Mutating a nanobody against an SMI1/KNR4 family protein

The target is an SMI1/KNR4 family protein from Bacillaceae: MVDLTKLEMDYNNPPGSNEDIVQIEKLMNTIIPIAFKELLLTSNGFLTTEGVFIYGTEDIVERNKTWEVNQYAHGYIAIGDDSGGRVFLMAADTDSSQVIISDSGDMNLSHADFMTNDLVEWVSRGCTIPE

The starting nanobody, numbered sequentially rather than by an antibody scheme, is: QVQLQESGGGLVQAGESLRLSCAASGGTSRLRTMGWFRQAPGKEREFVASINVRYGSTYAMDFVKGRFTISRDNSKNTLYLQMNSLKPEDTAVYYCAATFLSTFFPEEEYYFYWGQGTQVTVSS

All structures and outcomes here are computed predictions, not measurements.

The first trial is Phe100Lys/Leu101Asn, in the binder's CDR3. Phe100 rests against target Asp20, Gln23, Ile24 and Thr57, and Leu101 against target Glu58. Given these mutations, the variant is expected to fall far short of the starting design in binding the target. It cannot be placed reliably, so its contacts are unknown. Two polar side chains probably make a poor substitute for the hydrophobic pair, and the starting design remains the incumbent.

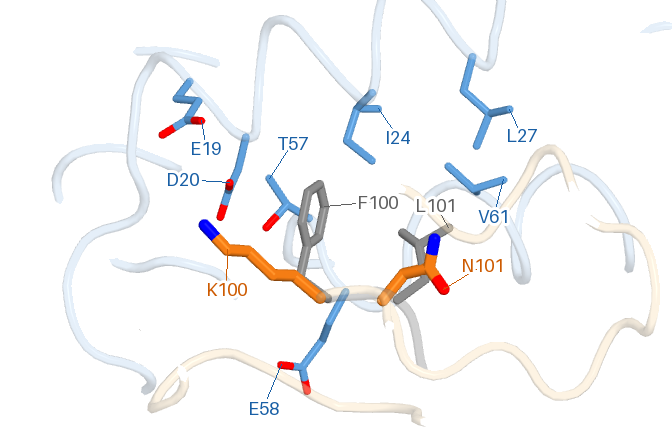
Phe100Lys/Leu101Asn is overlaid on the earlier design's pose, with old side chains gray, new ones orange, and target residues, including Asp20, Ile24, Thr57 and Glu58, blue. The close-ups each come from a single predicted structure, whose polar contacts are dashed; the description keeps to bonds found in a majority of the models.

The second trial, Thr33Val/Phe104Leu, changes a residue each in CDR1 and CDR3, neither in consistent contact with the target. All told, the variant is predicted to bind more strongly, and it becomes the incumbent. The new side chains make no lasting contact either, although binder Thr103 now meets target Glu62 and binder Ser102 hydrogen-bonds to target Asp59. The pair may help CDR3 settle, but neither mutation can be credited alone.

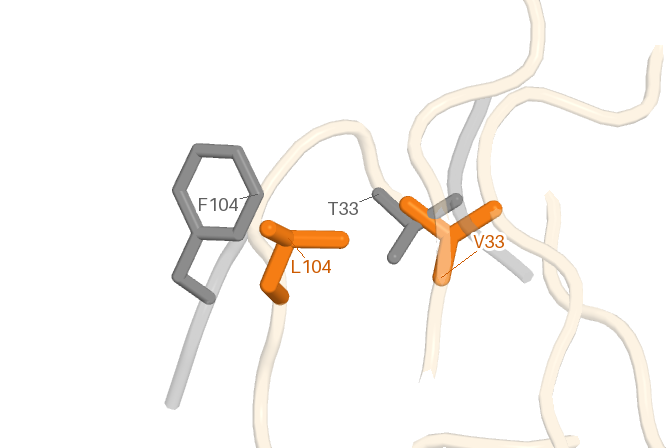
Thr33Val/Phe104Leu is shown, with no target residue near enough to draw.

The third trial is Phe100Val/Tyr113Ile. Phe100 spans target Asp20, Gln23, Ile24 and Thr57, while Tyr113 only grazes Asp20. It seems from the modelling that this variant binds less strongly than the incumbent. Val100 reaches only Asp20, and Ile113 has no regular partner. Valine is hydrophobic but probably too short to cover the surface under the phenyl ring.

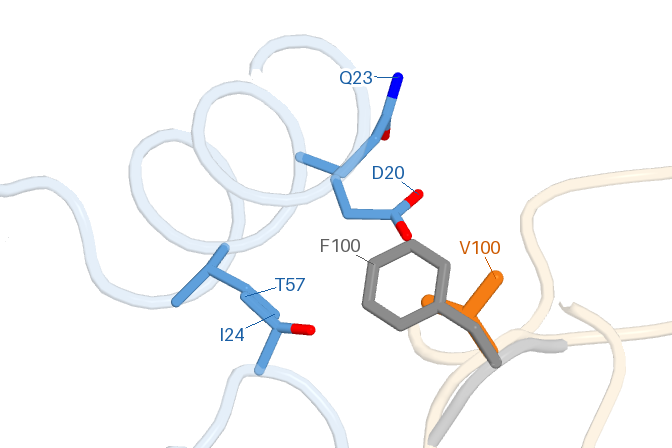
Phe100Val is shown with target Asp20, Gln23, Ile24 and Thr57.

The fourth trial, Phe100Trp/Tyr110Asp, enlarges the ring over that same patch and replaces a tyrosine lying against target Leu27. With these mutations, the variant is expected to bind far more weakly than the incumbent. No dependable arrangement of the complex emerges. Tryptophan may be too bulky, or aspartate may be unwelcome beside a leucine on an already acidic surface.

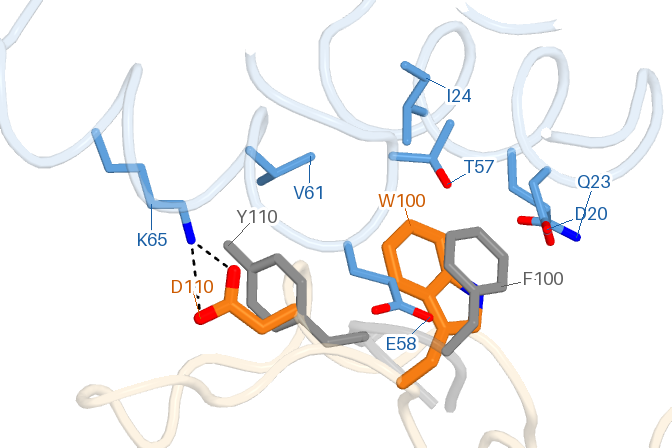
Phe100Trp/Tyr110Asp is shown with target residues including Asp20, Ile24, Val61 and Lys65.

The fifth trial is Leu101Gln/Thr103Tyr. In the incumbent, Leu101 lightly brushes target Ile24, Leu27, Thr57, Glu58 and Val61, and Thr103 leans on target Glu62. Overall, the variant is predicted to bind more weakly. Gln101 touches Val61 and hydrogen-bonds to the backbone of Thr57, and Tyr103 stays against Glu62, but binder Ser102 loses a hydrogen bond to the backbone of Glu58. The new bond perhaps fails to repay that loss and the cost of putting an amide among nonpolar neighbours.

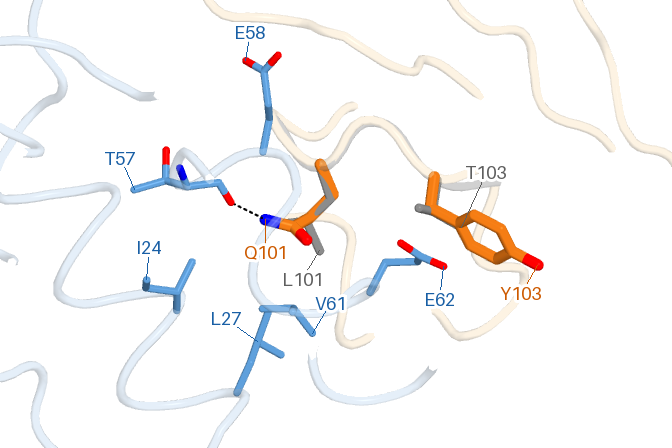
Leu101Gln/Thr103Tyr is shown with target residues including Thr57, Glu58, Val61 and Glu62.

The sixth trial is Phe105Gly/Tyr113Phe. Phe105 lies along a target helix at Val61, Glu62 and Lys65, and Tyr113 skims target Asp20. The modelled variant seems to bind less strongly than the incumbent. Neither new residue holds a contact, and binder Thr103 leaves Glu62, though binder Tyr110 gains a hydrogen bond to Lys65. The likely cost is the missing ring, which covers the valine and the hydrocarbon stems of its charged neighbours.

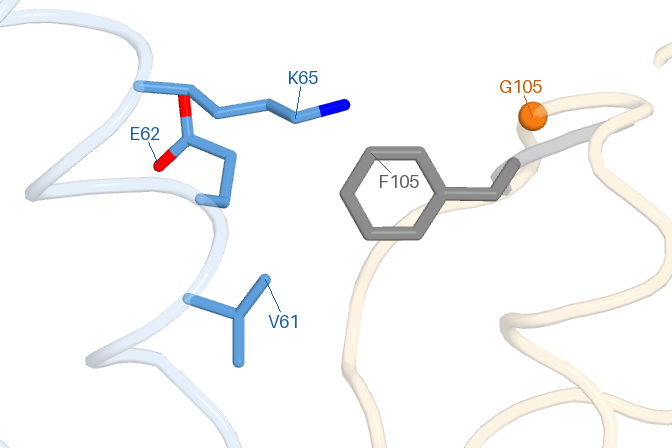
Phe105Gly is shown with target Val61, Glu62 and Lys65.

The seventh trial, Phe100Arg/Phe105Trp, changes both the ring over target Asp20, Gln23, Ile24 and Thr57 and the ring over target Val61, Glu62 and Lys65. Given this pair, predicted binding falls well below the incumbent's. Arg100 forms a salt bridge with Asp20 but gives up the rest of its patch, and Trp105 keeps Glu62 and Lys65 but loses Val61. A salt bridge apparently cannot make up for the nonpolar contact lost across both sites.

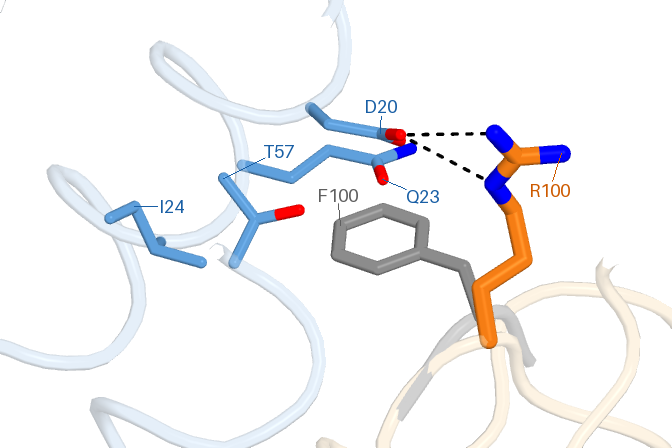
Phe100Arg is shown with target Asp20, Gln23, Ile24 and Thr57.

The eighth trial is Ser102Gly/Thr103Leu/Phe105Met. Ser102 hydrogen-bonds to the backbone of target Glu58, through both its own backbone and its hydroxyl, and also to target Asp59. Thr103 meets target Glu62, and Phe105 covers target Val61, Glu62 and Lys65. All told, the variant is computed to bind far more weakly. Its position on the target is uncertain. Glycine removes the hydroxyl and may loosen the loop, but the other mutations could matter as much.

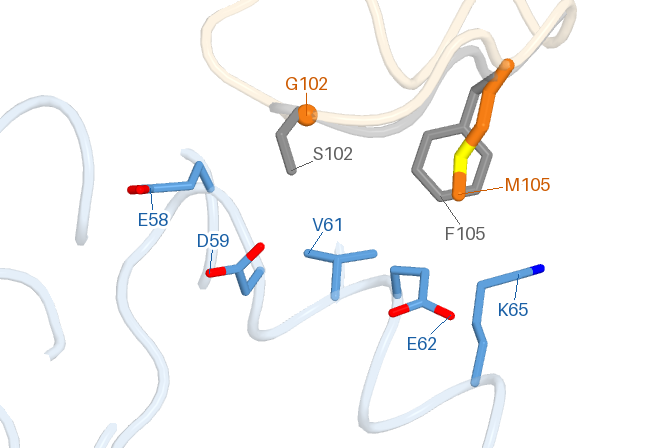
Ser102Gly/Phe105Met is shown with target Glu58, Asp59, Val61, Glu62 and Lys65.

The ninth trial is Arg30Lys/Val53Leu/Ser57Thr. Arg30, in CDR1, forms a salt bridge with target Asp20, while the two CDR2 residues have no stable contact. It seems from the prediction that the variant binds more strongly than the incumbent, and all three mutations are carried forward. Lys30 keeps the salt bridge, and binder Leu53 and Thr57 still do not engage the target. These contacts neither explain the gain nor show which mutation supplies it.

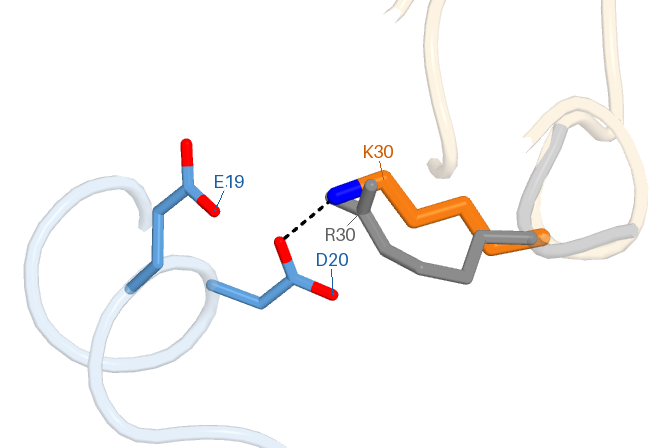
Arg30Lys is shown with target Glu19 and Asp20.

The tenth trial is Phe100Leu/Phe105Ile/Tyr110Ser. The phenylalanines cover their patches around target Ile24 and Glu62, and Tyr110 lies against target Leu27 and Val61. With these mutations, the variant is expected to trail the new incumbent in binding by a wide margin. It finds no well-defined placement. Smaller side chains probably cannot replace the broad faces of the rings, though the share of each is unknown.

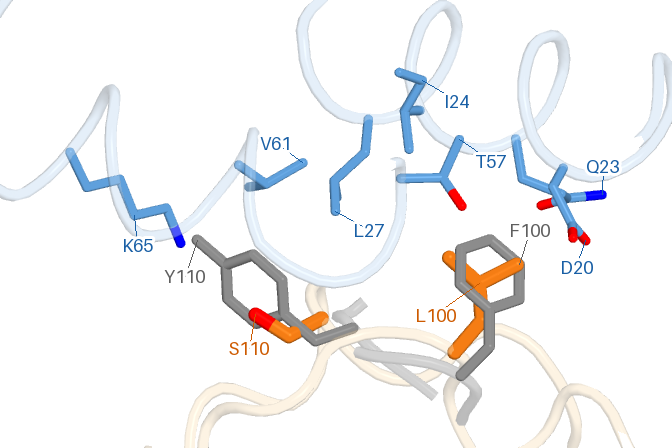
Phe100Leu/Tyr110Ser is shown with target residues including Gln23, Ile24, Leu27 and Val61.

The eleventh trial is Lys30Arg/Leu53Trp/Thr103Leu. Lys30 pairs with target Asp20, Leu53 has no regular partner, and Thr103 touches target Glu62. Taken together, the mutations are predicted to weaken binding greatly. Arg30 keeps the salt bridge, Trp53 finds no lasting contact, and Leu103 still meets Glu62, so the contacts leave the drop unexplained.

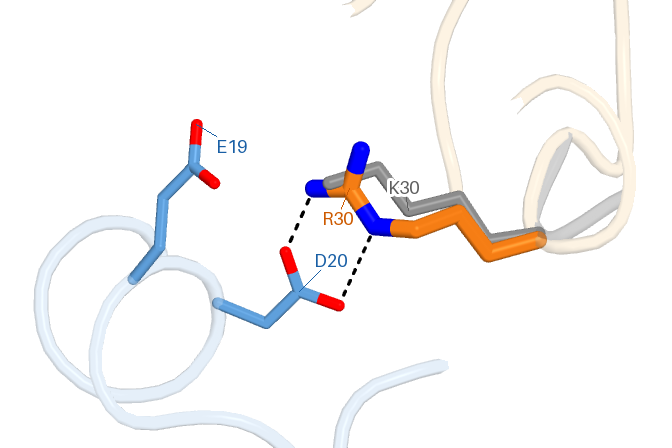
Lys30Arg is shown with target Glu19 and Asp20.

The twelfth trial, Lys30Arg/Tyr55Gly/Thr103Ile, again changes the partners of target Asp20 and Glu62, along with a CDR2 tyrosine that makes no consistent contact. The modelled variant seems to bind much less strongly than the incumbent. Arg30 and Ile103 keep those partners, and Gly55 gains none. As in the previous trial, a nonpolar residue replaces Thr103, which hints that its small size or hydroxyl matters, but both variants also restore Arg30.

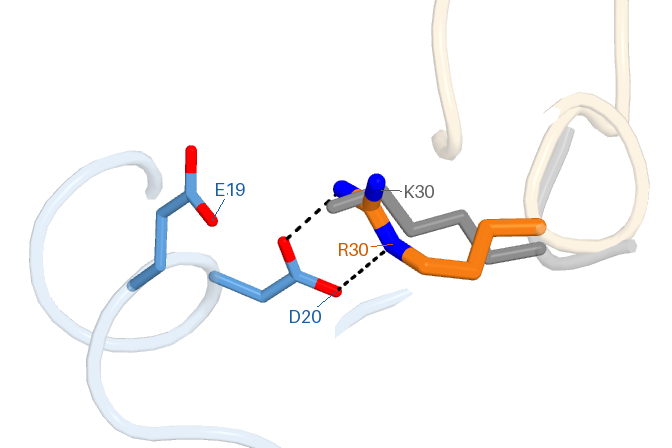
Lys30Arg is drawn beside target Glu19 and Asp20.

The thirteenth trial is Arg32Lys/Leu101Arg/Thr103Tyr. Arg32 lies along target Glu58 and forms a salt bridge with it, Leu101 sits loosely among target residues including Ile24, Leu27 and Val61, and Thr103 meets target Glu62. Given these mutations, the variant is expected to fall far short of the incumbent in binding. The complex is too uncertain to assign contacts. Although the site is acidic, an arginine at binder position 101 would face partly nonpolar surroundings, which may contribute.

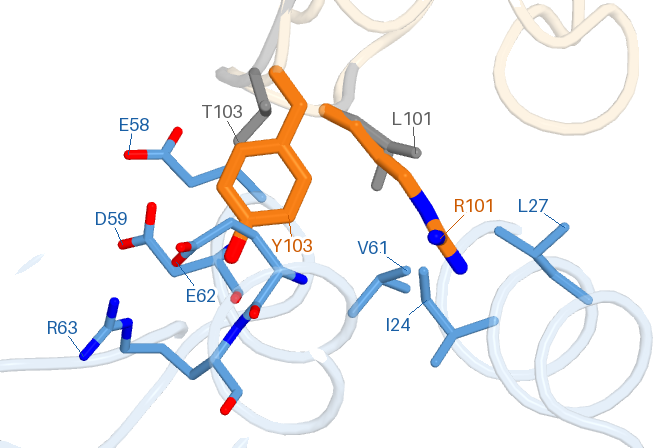
Leu101Arg/Thr103Tyr is overlaid on the earlier design's pose, with target residues including Ile24, Leu27, Glu58, Val61 and Glu62.

The fourteenth trial, Arg32Leu/Leu101Ile/Phe105His, changes the arginine paired with target Glu58, the loosely seated leucine, and the ring over target Val61, Glu62 and Lys65. All told, predicted binding is far weaker. Leu32 touches Glu58 without a salt bridge, Ile101 meets Val61, and His105 only grazes Glu62. Binder Ser102 loses hydrogen bonds to the Glu58 backbone and target Asp59, while binder Tyr110 gains one to Lys65. The losses along the target's loop and helix probably outweigh these gains.

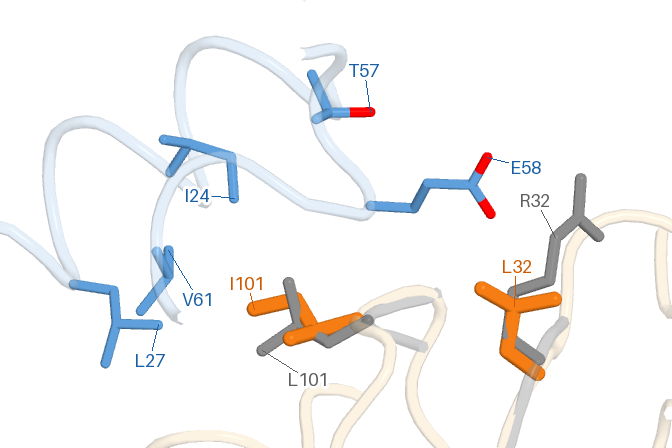
Arg32Leu/Leu101Ile is shown with target Ile24, Leu27, Thr57, Glu58 and Val61.

The fifteenth trial is Phe105Trp/Tyr110Gln. Both original rings touch target Val61, with Phe105 extending to target Glu62 and Lys65 and Tyr110 to target Leu27. It seems from the computation that the variant binds far less strongly than the incumbent. No trustworthy binding geometry results. Glutamine is plausibly a poor cover for leucine and valine, and tryptophan may again miss Val61, as in the seventh trial.

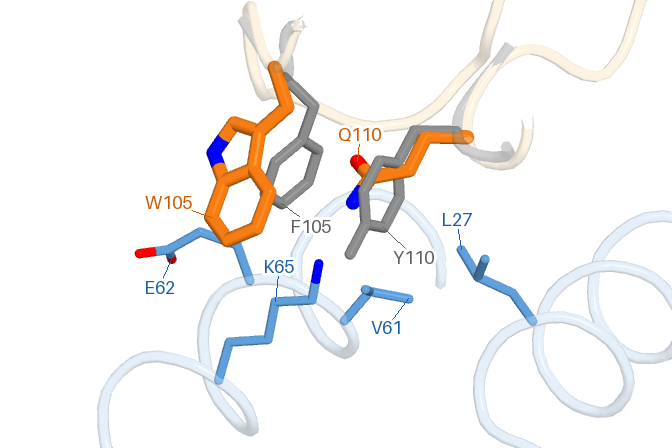
Phe105Trp/Tyr110Gln is shown with target Leu27, Val61, Glu62 and Lys65.

The sixteenth trial, Lys30Arg/Leu53Val/Thr103Ile, returns the partner of target Asp20 and a noncontacting CDR2 residue to their starting identities and replaces the threonine against target Glu62. With these mutations, binding is expected to fall far below the incumbent's. Yet Arg30 keeps its salt bridge, Ile103 touches target Val61 as well as Glu62, and binder Tyr110 hydrogen-bonds to target Lys65. The contacts do not account for the loss. The threonine's replacement is again a suspect, but it cannot be separated from the reversions.

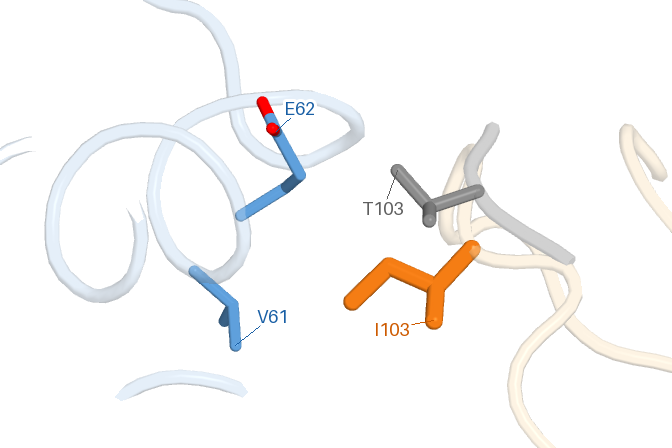
Thr103Ile is shown with target Val61 and Glu62.

The seventeenth trial is Thr103Asp/Phe112Tyr. Thr103 adjoins target Glu62, and Phe112 rests on target Gln23 and Leu27. Overall, the variant is predicted to bind far more weakly. Tyr112 keeps the same partners and binder Leu101 settles against target Glu58, but Asp103 brings a negative charge up against Glu62. Repulsion is the likeliest reason, though the added hydroxyl of Tyr112 is not tested alone.

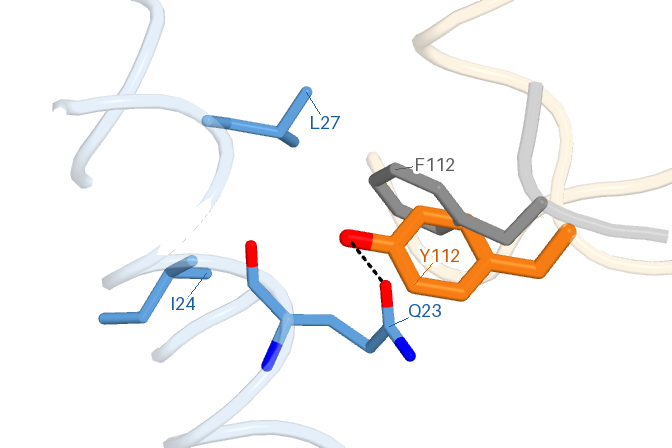
Phe112Tyr is shown with target Gln23, Ile24 and Leu27.

The best design overall is that of the ninth trial, which carries Arg30Lys/Thr33Val/Val53Leu/Ser57Thr/Phe104Leu. It is predicted to bind far more strongly than the starting design, with moderate confidence in the modelled interface.

Its sequence is: QVQLQESGGGLVQAGESLRLSCAASGGTSKLRVMGWFRQAPGKEREFVASINLRYGTTYAMDFVKGRFTISRDNSKNTLYLQMNSLKPEDTAVYYCAATFLSTLFPEEEYYFYWGQGTQVTVSS

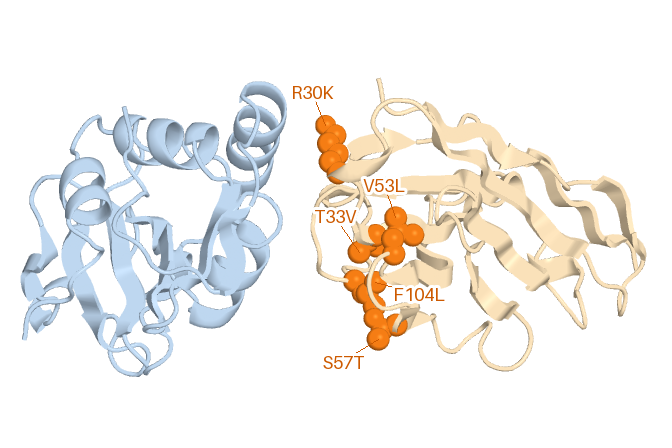
The whole final complex is shown with the target pale blue, the binder pale orange, and the side chains that differ from the start as orange spheres.

For this target, the predictions favor aromatic CDR3 side chains over the nonpolar parts of two helices. Binder Phe100 covers target Asp20, Gln23, Ile24 and the nearby loop residue Thr57, and binder Phe105 covers target Val61, Glu62 and Lys65. Binder Tyr110 and Phe112 gather around target Leu27, joined by binder Glu109. The acidic residues nearby suit positive charges and hydrogen-bond donors: binder Lys30 for target Asp20, binder Arg32 for target Glu58, and binder Ser102 for the Glu58 backbone and target Asp59. The predictions also favor keeping the binder's nonpolar Leu101 and small, uncharged Thr103, along with its Val33, Leu53, Thr57 and Leu104, which accompany the gains without lasting contacts of their own.

They disfavor shrinking the rings at binder positions 100, 105 and 110 or making them polar, tryptophan at 100 or 105, polar or charged residues at 101, and bulky, nonpolar or acidic residues at 103. Because every trial combines mutations, each of these preferences is an inference. Across the trials, the predictions favor preserving the existing CDR3 contacts and making conservative changes around them over trading them for a new salt bridge or hydrogen bond.